The target is a bacterial protein containing a formyl transferase N-terminal domain: MKMYKIAIVTDEQSWIKPYIERLERDLRSMGHTVVCRYDFDTENSYDFVFLLSYQEIIKKEWLCLNRHNLVVHESDLPQGKGWSPLTWQILEGKSQITITLFEADEHVDAGKIYLQKKMCFDGTELIDELRRVQGETTHALCTAFVQDYPDILRTARKQVGEESFYPRRRAKDSRLDLDRTIREQINLFRVVDNDRYPAFFEWMGYRYYLKISREKEDLL

The starting design is a 66-residue minibinder: MIDDFRFSLQFMDLIRALRDQKGYTEEEAVERLREEVAEDDPDDEDDRRFRREFDAFLAWRAARRR

Structure prediction before any mutation:
């Protein structure tokens, strides 16, 4: 088995960090040299750089340092480019969501696709379970790329089809509409972060924040 | 020389998407983003990062349109 030099670049404050730590351990256990970083390394060259939940923009000349710069994005590219693709698709009512591993490019979300998987949701999941599925599937995609390299390059393909972009979401996007039912807005409740971006509404000059949790009825 | 062109290309991709999906002119798309940033929370690190990147894009764009 060939050994590779690998960097995983992520955001130190991201929820995905435990999954990154497991990925780092598992890749090391396969014999690879692995470092985890919170910034793009402009002083060293790697075989693979995995850019996972990394939000800083990377200069074109920095991409040339590494054999492959790899990104995971939660959409069926070229559809769903931009921000928060998993969140937007849950809001749209989707139950099957494609997640794509692809080559970083100077254009956002535009590089060659190496792998795709589908995440399946039954409509009851809240943010913690959505994140768990995303983290586990991200781990599986990255592991599969390393295991199947270089043969995986033979199935790499250009993105083909109609593009679409998801805009940035902010705390204000967790606003509930008082004139709509909970049922009509359930997918917003599914994507809110109770601590960071709680659901809220405004009434009589006050803002009311809600926290949502889930318990199976047969346990009550 | 500041090598900020990647930031500017990322925003140009977003502007193209707004033009294609919403029917905006380029100037309308830029103004929509400016309005969005004006509503951002100055204490939120994600919002501060977006503002910084957007300001760099506006400076880059102004220099090219001279």
């Amino acid at each position: 088995m060939k050994m590779y030099k690998i960097a995983i670049v992520t955001d130190e404050q991201s929820w995905i960090k435990p999954y990154i730590e497991r990925l780092e351990r598992d890749l090391r256990s396969m014999g690879h040299t692995v470092v985890c970083r919170y910034d793009f390394d402009t002083e060293n060259s790697y075989d693979f750089v995995f850019l996972l939940s990394y939000q800083e923009i990377i200069k074109k000349e920095w991409l040339c340092l590494n054999r492959h710069n790899l990104v995971v994005h939660e959409s069926d590219l070229p559809q769903g480019k931009g921000w928060s693709p998993l969140t937007w698709q849950i809001l749209e009512g989707k139950s099957q969501i494609t997640i794509t591993l692809f080559e970083a490019d100077e254009h956002v979300d535009a590089g060659k696709i190496y792998l795709q998987k589908k995440m399946c949701f039954d409509g009851t999941e809240l943010i913690d379970e959505l994140r768990r599925v995303q983290g586990e599937t991200t781990h599986a995609l990255c592991t599969a790329f390393v295991q199947d390299y270089p043969d995986i390059l033979r199935t790499a393909r250009k993105q083909v089809g109609e593009e679409s972009f998801y805009p940035r979401r902010r705390a204000k996007d967790s606003r509930l509409d008082l004139d709509r039912t909970i049922r009509e807005q359930i997918n917003l409740f599914r994507v809110v972060d109770n601590d960071r971006y709680p659901a809220f509404f405004e009434w009589m000059g006050y803002r009311y924040y809600l926290k949502i949790s889930r318990e199976k009825e047969d346990l009550l | 020389m500041i090598d900020d062109f990647r930031f500017s290309l990322q925003f140009m991709d977003l502007i193209r998407a707004l033009r294609d999906q919403k029917g905006y002119t380029e100037e309308e798309a830029v103004e929509r983003l400016r309005e969005e940033v004006a509503e951002d929370d100055p204490d939120d690190e994600d919002d501060r990062r977006f503002r910084r990147e957007f300001d760099a894009f506006l400076a880059w764009r102004a220099a090219r349109r001279r």

The site is built mostly from target loops. It offers aromatic surfaces at Trp83 and Phe165, a stretch of mixed character around Gln55, Glu56 and Ile57, and a basic patch at Arg168, Arg170 and Lys172. The binder starts with its first helix against the aromatics and several acidic side chains facing the basic patch. All structures and outcomes here come from computation and have not been checked by experiment.

## Mutant 1: D13T+E53R

D13T+E53R leaves predicted binding about where it starts. Binder Thr13 still rests on target Phe165 but lacks the aspartate's hydrogen bond to the backbone of target Val108. Binder Arg53 turns a like-charge approach to target Glu56 into a salt bridge, and the pose shifts. Gain and loss may cancel, and the starting design stays.

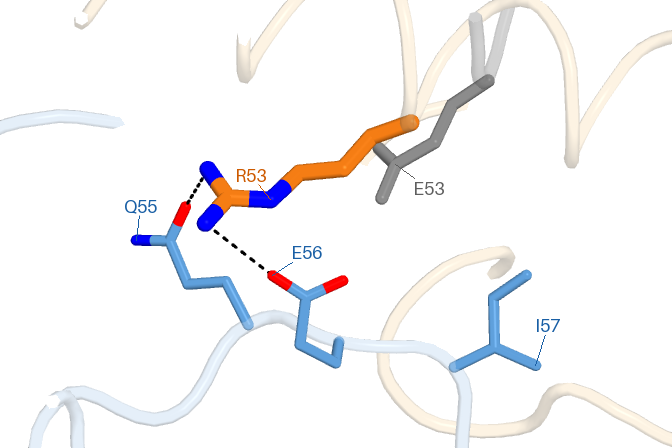
E53R beside target Gln55, Glu56 and Ile57, with the old side chain gray, the new one orange and the target's residues blue. Only one of the repeated predictions is pictured each time, with dashes for its possible hydrogen bonds; the text goes by what most predictions agree on, which may be fewer bonds.

## Mutant 2: Q10P+R19L

Q10P+R19L is a far better predicted binder and becomes the best design so far. Binder Gln10 lay against target Val108, whereas Pro10, in a shifted pose, sits on target Gly82 and Trp83. Binder Leu9 and Phe11 also gain contacts, with target Val71 and Trp83 respectively. Proline suits the start of a helix and stacks well on aromatic rings, which may explain the gain. Position 19 has no lasting contact before or after, but its contribution cannot be separated.

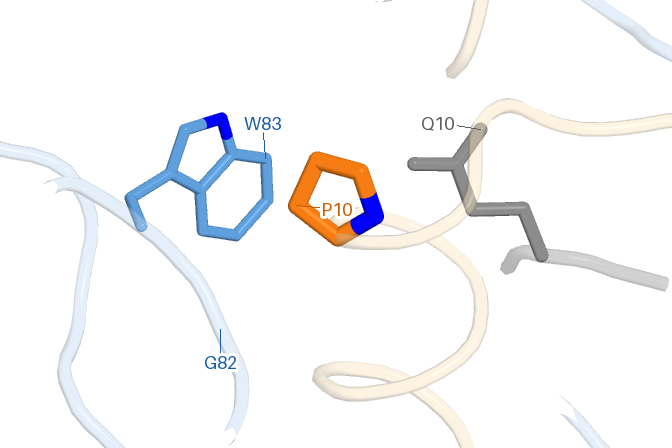
Q10P with target Gly82 and Trp83.

## Mutant 3: S8V+D46N

Predicted binding falls sharply with S8V+D46N, which is dropped. Binder Val8 loses the serine's contact with target Gln55, and neutral Asn46 gives up a salt bridge to target Arg196. The pose moves, taking binder Pro10 off target Gly82 and Trp83. Either substitution could be responsible.

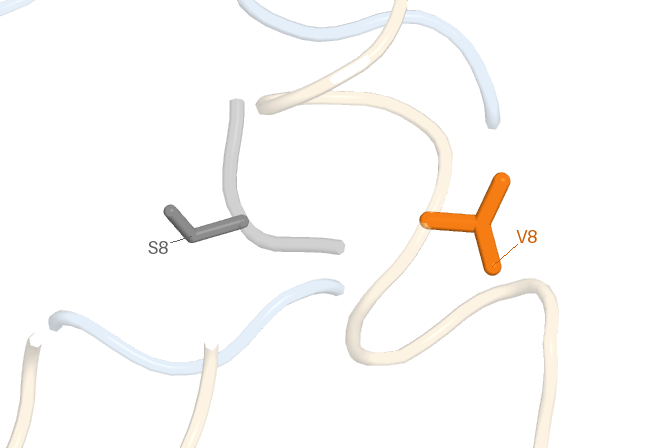
S8V, with no target residue near enough to draw.

## Mutant 4: F5Y+D20R

F5Y+D20R is a better predicted binder, and both substitutions are carried forward. The contacts do not explain why. Binder Phe5 had a backbone hydrogen bond with target Lys59 and lay among Lys59, Lys60, Leu63 and Glu106, yet Tyr5 holds no persistent contact. Neither does the old or new residue at binder position 20.

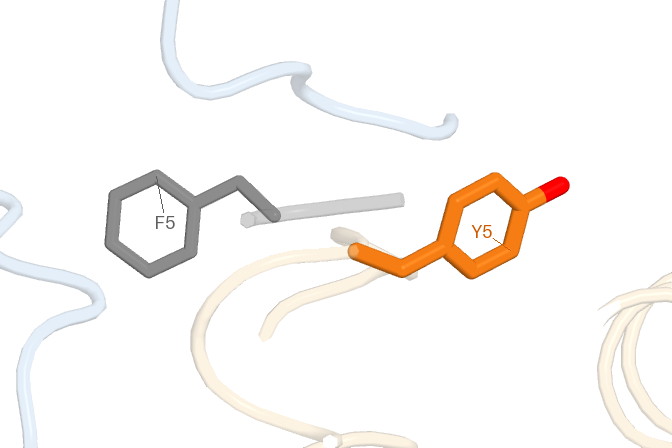
F5Y, with no target residue within drawing range.

## Mutant 5: I2P+A17H

With I2P+A17H comes a better predicted binder, now the best design so far. Binder His17 lies on target Phe165 as the alanine did, and its ring may cover that surface more fully. Binder position 2 stays clear of the target, while Tyr5 gains contact with target Glu106. Neither substitution can be credited alone.

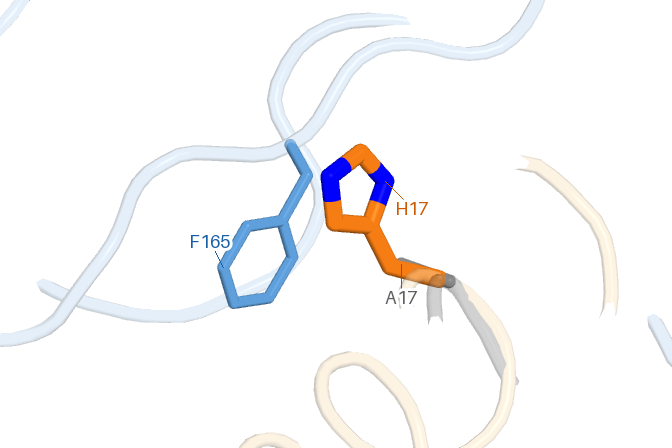
A17H against target Phe165.

## Mutant 6: R16N+E53L

R16N+E53L makes no real difference to predicted binding and is not kept. Binder position 16 only grazes the target, at Asp109 before and Val108 after. Binder Leu53 settles on target Ile57, a natural hydrophobic pairing, but binder Phe7 and Leu9 lose their hold on target Ile58, possibly offsetting it.

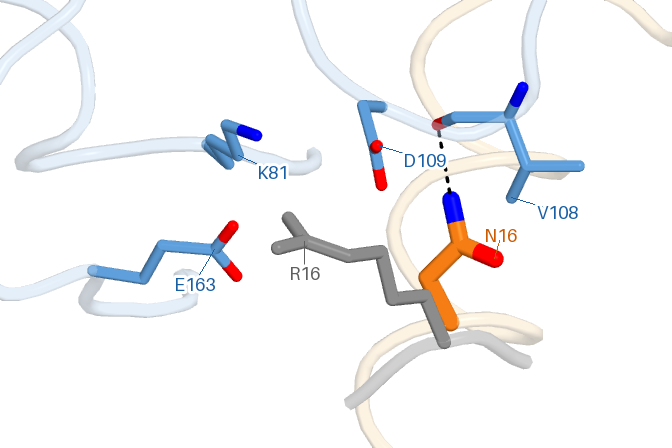
R16N near target Lys81, Val108, Asp109 and Glu163.

## Mutant 7: F7R+F11E

F7R+F11E is a far poorer predicted binder and is discarded. No reliable pose emerges. In the best design so far, binder Phe7 shares a backbone hydrogen bond with target Ile58, and Phe11 leans on target Trp83. Replacing both rings with charges probably removes nonpolar surface that the interface needs.

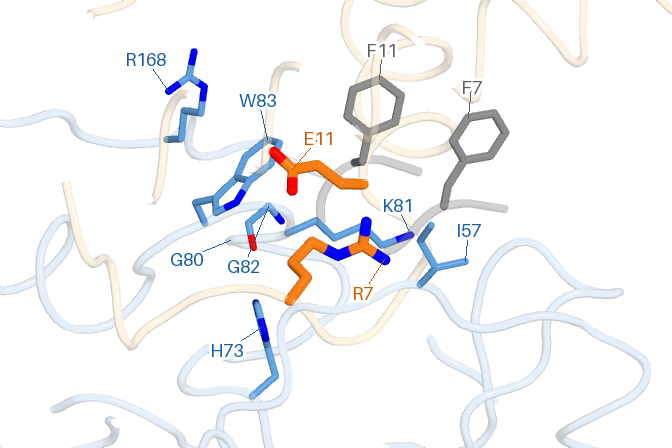
F7R and F11E overlaid on the earlier pose, near target Ile57, Gly82, Trp83 and Arg168.

## Mutant 8: L14I+D46Y

L14I+D46Y is also set aside as a much poorer predicted binder. Its placement on the target is uncertain, so only the old contacts offer clues. Binder Leu14 spans target Trp83 and Phe165, and Asp46 engages target Arg196 and Tyr197. Isoleucine changes the shape of the first contact, and tyrosine cannot supply the charge for the salt bridge to Arg196.

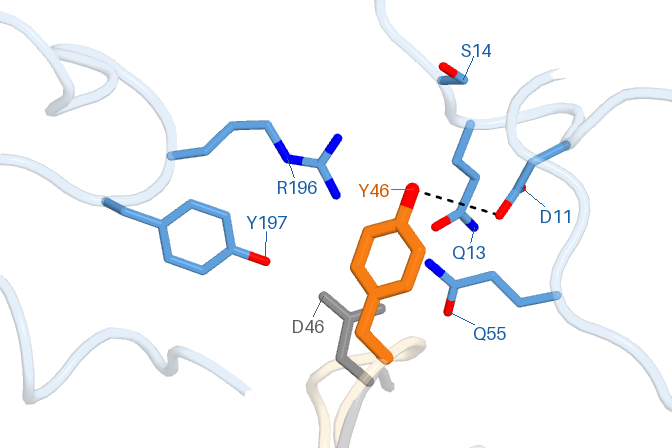
D46Y near target Gln55, Arg196 and Tyr197.

## Mutant 9: S8E+R16N

S8E+R16N yields a far poorer predicted binder, with no dependable pose, and is dropped. Binder Ser8 only brushed target Gln55, Glu56 and Ile57, and Arg16 was similarly peripheral. Since R16N was tolerated in mutant 6, suspicion falls on Glu8, which may be too large or be repelled by target Glu56.

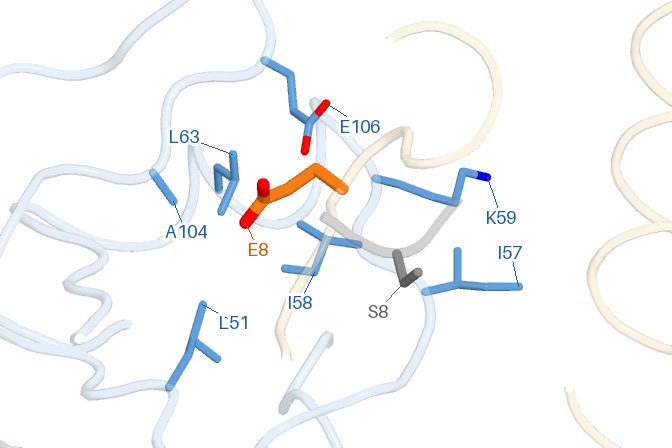
S8E overlaid on the earlier pose, near target Ile57, Ile58, Lys59 and Glu106.

## Mutant 10: F11H+F50M

The F11H+F50M mutant is a far poorer predicted binder and goes no further. It cannot be placed with confidence. Both binder phenylalanines had pressed on target Trp83, with Phe50 also meeting target Arg168. A more polar histidine and a flexible methionine probably cover the tryptophan less well, though their shares of the loss are unknown.

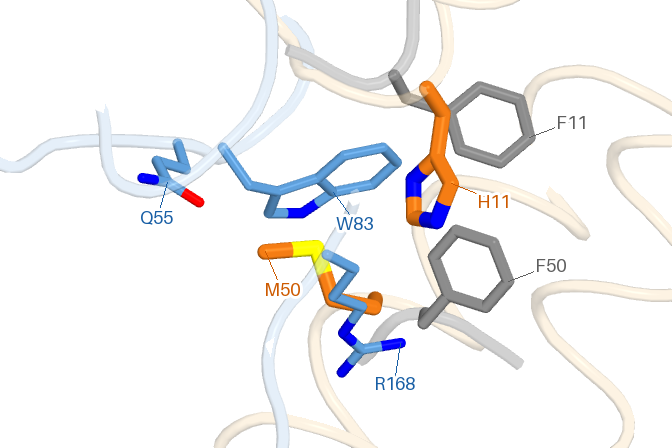
F11H and F50M around target Gln55, Trp83 and Arg168.

## Mutant 11: F7W+H17N

F7W+H17N is a poorer predicted binder and is not adopted. Binder Trp7 lies on target Ile57 without the backbone hydrogen bond to Ile58, and binder Tyr5 and Leu9 lose their contacts. Binder Asn17 still touches target Phe165. The bulkier ring may unsettle the binder's N-terminal segment, although losing the histidine could also matter.

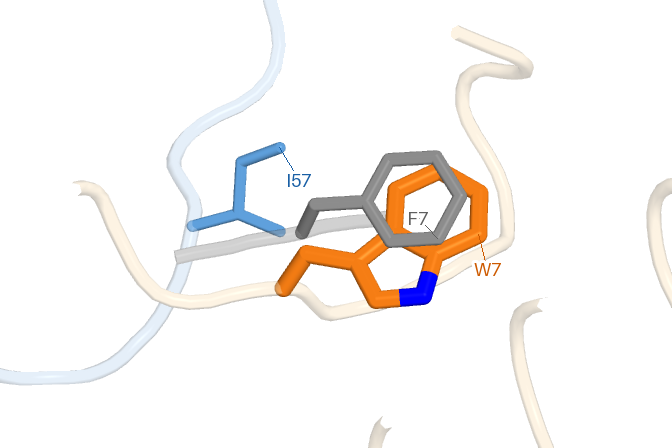
F7W beside target Ile57.

## Mutant 12: F7W+S8K

F7W+S8K likewise gives a poorer predicted binder, leaving the best design so far unchanged. Binder Trp7 only skims target Ile57 and Ile58, and Lys8 finds no lasting partner. The same backbone bond and the contacts of binder Tyr5 and Leu9 disappear again, which suggests that tryptophan fits position 7 badly.

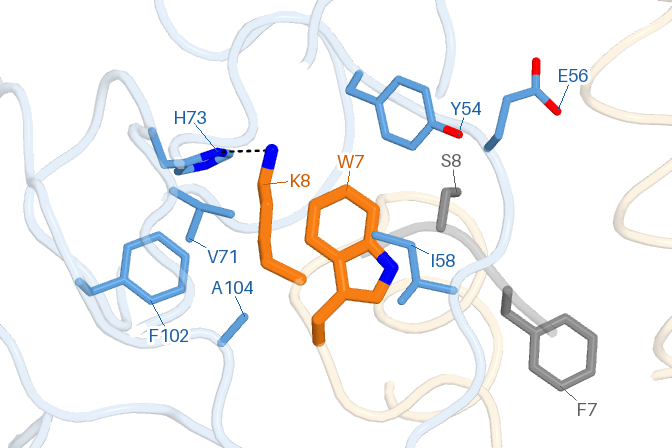
F7W and S8K near target Tyr54, Glu56, Ile58 and Val71.

## Mutant 13: E36Q+E53H

E36Q+E53H is neither a better nor a poorer predicted binder, and is not kept. Binder Gln36 loses the salt bridge to target Arg168 but retains its backbone hydrogen bond to Arg170. Binder Asp40 and Asp47, which also pair with that Arg168 in the best design so far, may make the charge dispensable. Binder His53 adds a hydrogen bond to the backbone of target Gln55, while the contacts of binder Phe7 and Leu9 with target Ile58 lapse.

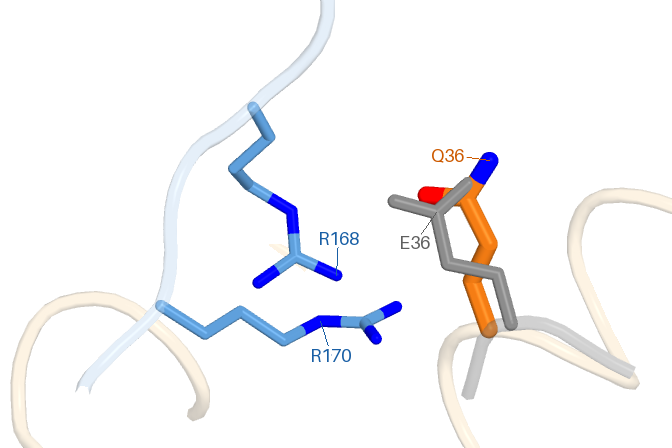
E36Q with target Arg168 and Arg170.

## Mutant 14: P2E+R20N

Predicted binding is essentially unchanged by P2E+R20N, so the best design so far stands. Binder position 2 remains out of contact. Binder Arg20, which in the best design so far forms a salt bridge with target Asp109, gives way to an asparagine with no partner. That bridge appears to contribute little.

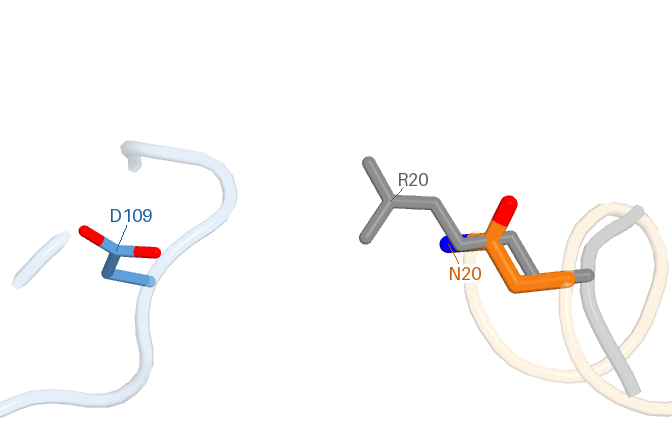
R20N near target Asp109.

## Mutant 15: L14I+R20N

L14I+R20N is a far poorer predicted binder and is rejected. Binder Ile14 still touches target Trp83 and Phe165, but binder Tyr5, Phe7 and Leu9 lose their contacts, and Asn20 again lacks the bridge to target Asp109. R20N was tolerated in mutant 14, so L14I is the likelier cause. Branching next to the backbone may disturb how the helix sits, consistent with mutant 8.

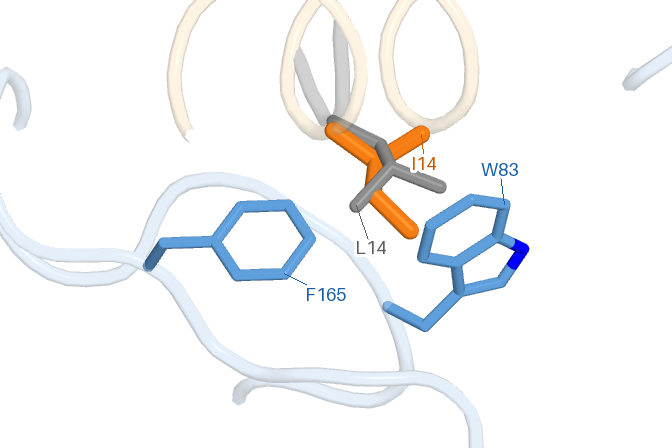
L14I against target Trp83 and Phe165.

## Mutant 16: Y5K+D47V

Y5K+D47V produces a much poorer predicted binder and is left behind. Binder Lys5 gives up the tyrosine's contact with target Glu106 and merely grazes Ile57. Binder Val47 cannot replace the aspartate's salt bridge to target Arg168. The pose shifts and the contacts with target Ile58 are lost, an outcome either substitution could drive.

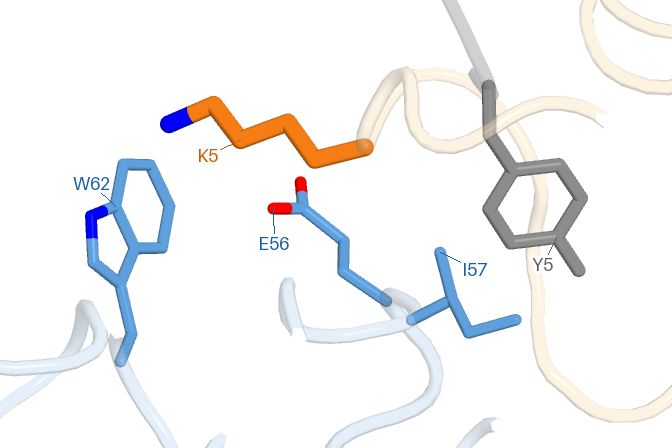
Y5K near target Glu56, Ile57 and Trp62.

## Mutant 17: D13V+R20N

D13V+R20N is a poorer predicted binder and is not carried forward. Binder Val13 stays against target Lys81 and Phe165 but cannot make the aspartate's hydrogen bond to the backbone of Gly82. The bridge from binder position 20 to target Asp109 also goes, as it did harmlessly in mutant 14. Position 13 may therefore prefer a polar group, which would fit the tolerance of threonine in mutant 1, albeit in an earlier pose.

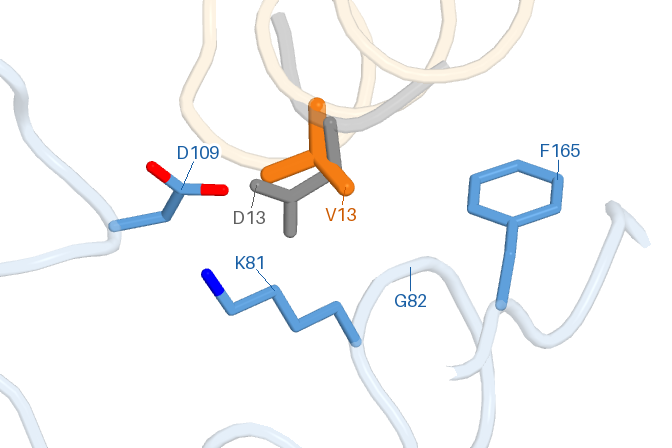
D13V among target Lys81, Gly82, Asp109 and Phe165.

## The final design

The best design overall is mutant 5, which carries I2P+F5Y+Q10P+A17H+R19L+D20R. It is a far better predicted binder than the start, and its interface is modelled with confidence.

Its sequence is: MPDDYRFSLPFMDLIRHLLRQKGYTEEEAVERLREEVAEDDPDDEDDRRFRREFDAFLAWRAARRR

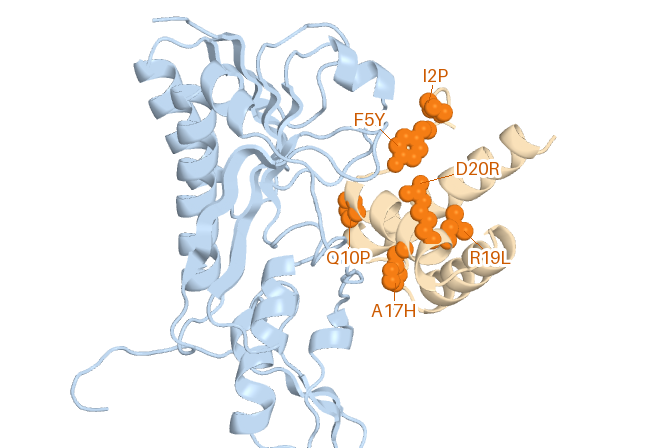
The final complex, with the target pale blue, the binder pale orange and side chains that differ from the start as orange spheres.

The predictions favor a close nonpolar fit over target Trp83 and Phe165. Binder Pro10, Phe11 and Phe50 surround the tryptophan, Leu14 spans both rings, and His17 covers the phenylalanine. Beside them, binder Asp13 supplies a hydrogen bond to the backbone of target Gly82. Toward the binder's N-terminus, the preference is for Phe7 and a small Ser8, with Leu9 against target Ile58 and Val71.

The predictions also favor acidic binder residues facing the target's basic ones: Asp46 for Arg196, Asp47 for Arg168, and Glu39 and Asp40 around Arg170, although the last two were never varied. Binder positions 2, 16, 20, 36 and 53 look more forgiving, and extra contacts from position 53 bring no net predicted gain.

Since every mutant pairs two substitutions, the cautions are inferences. The predictions argue against isoleucine at binder position 14, valine at 13, tryptophan or arginine at 7, larger side chains at 8, lysine at 5, loss of the phenylalanines at 11 and 50, and removal of the charge at 46 or 47.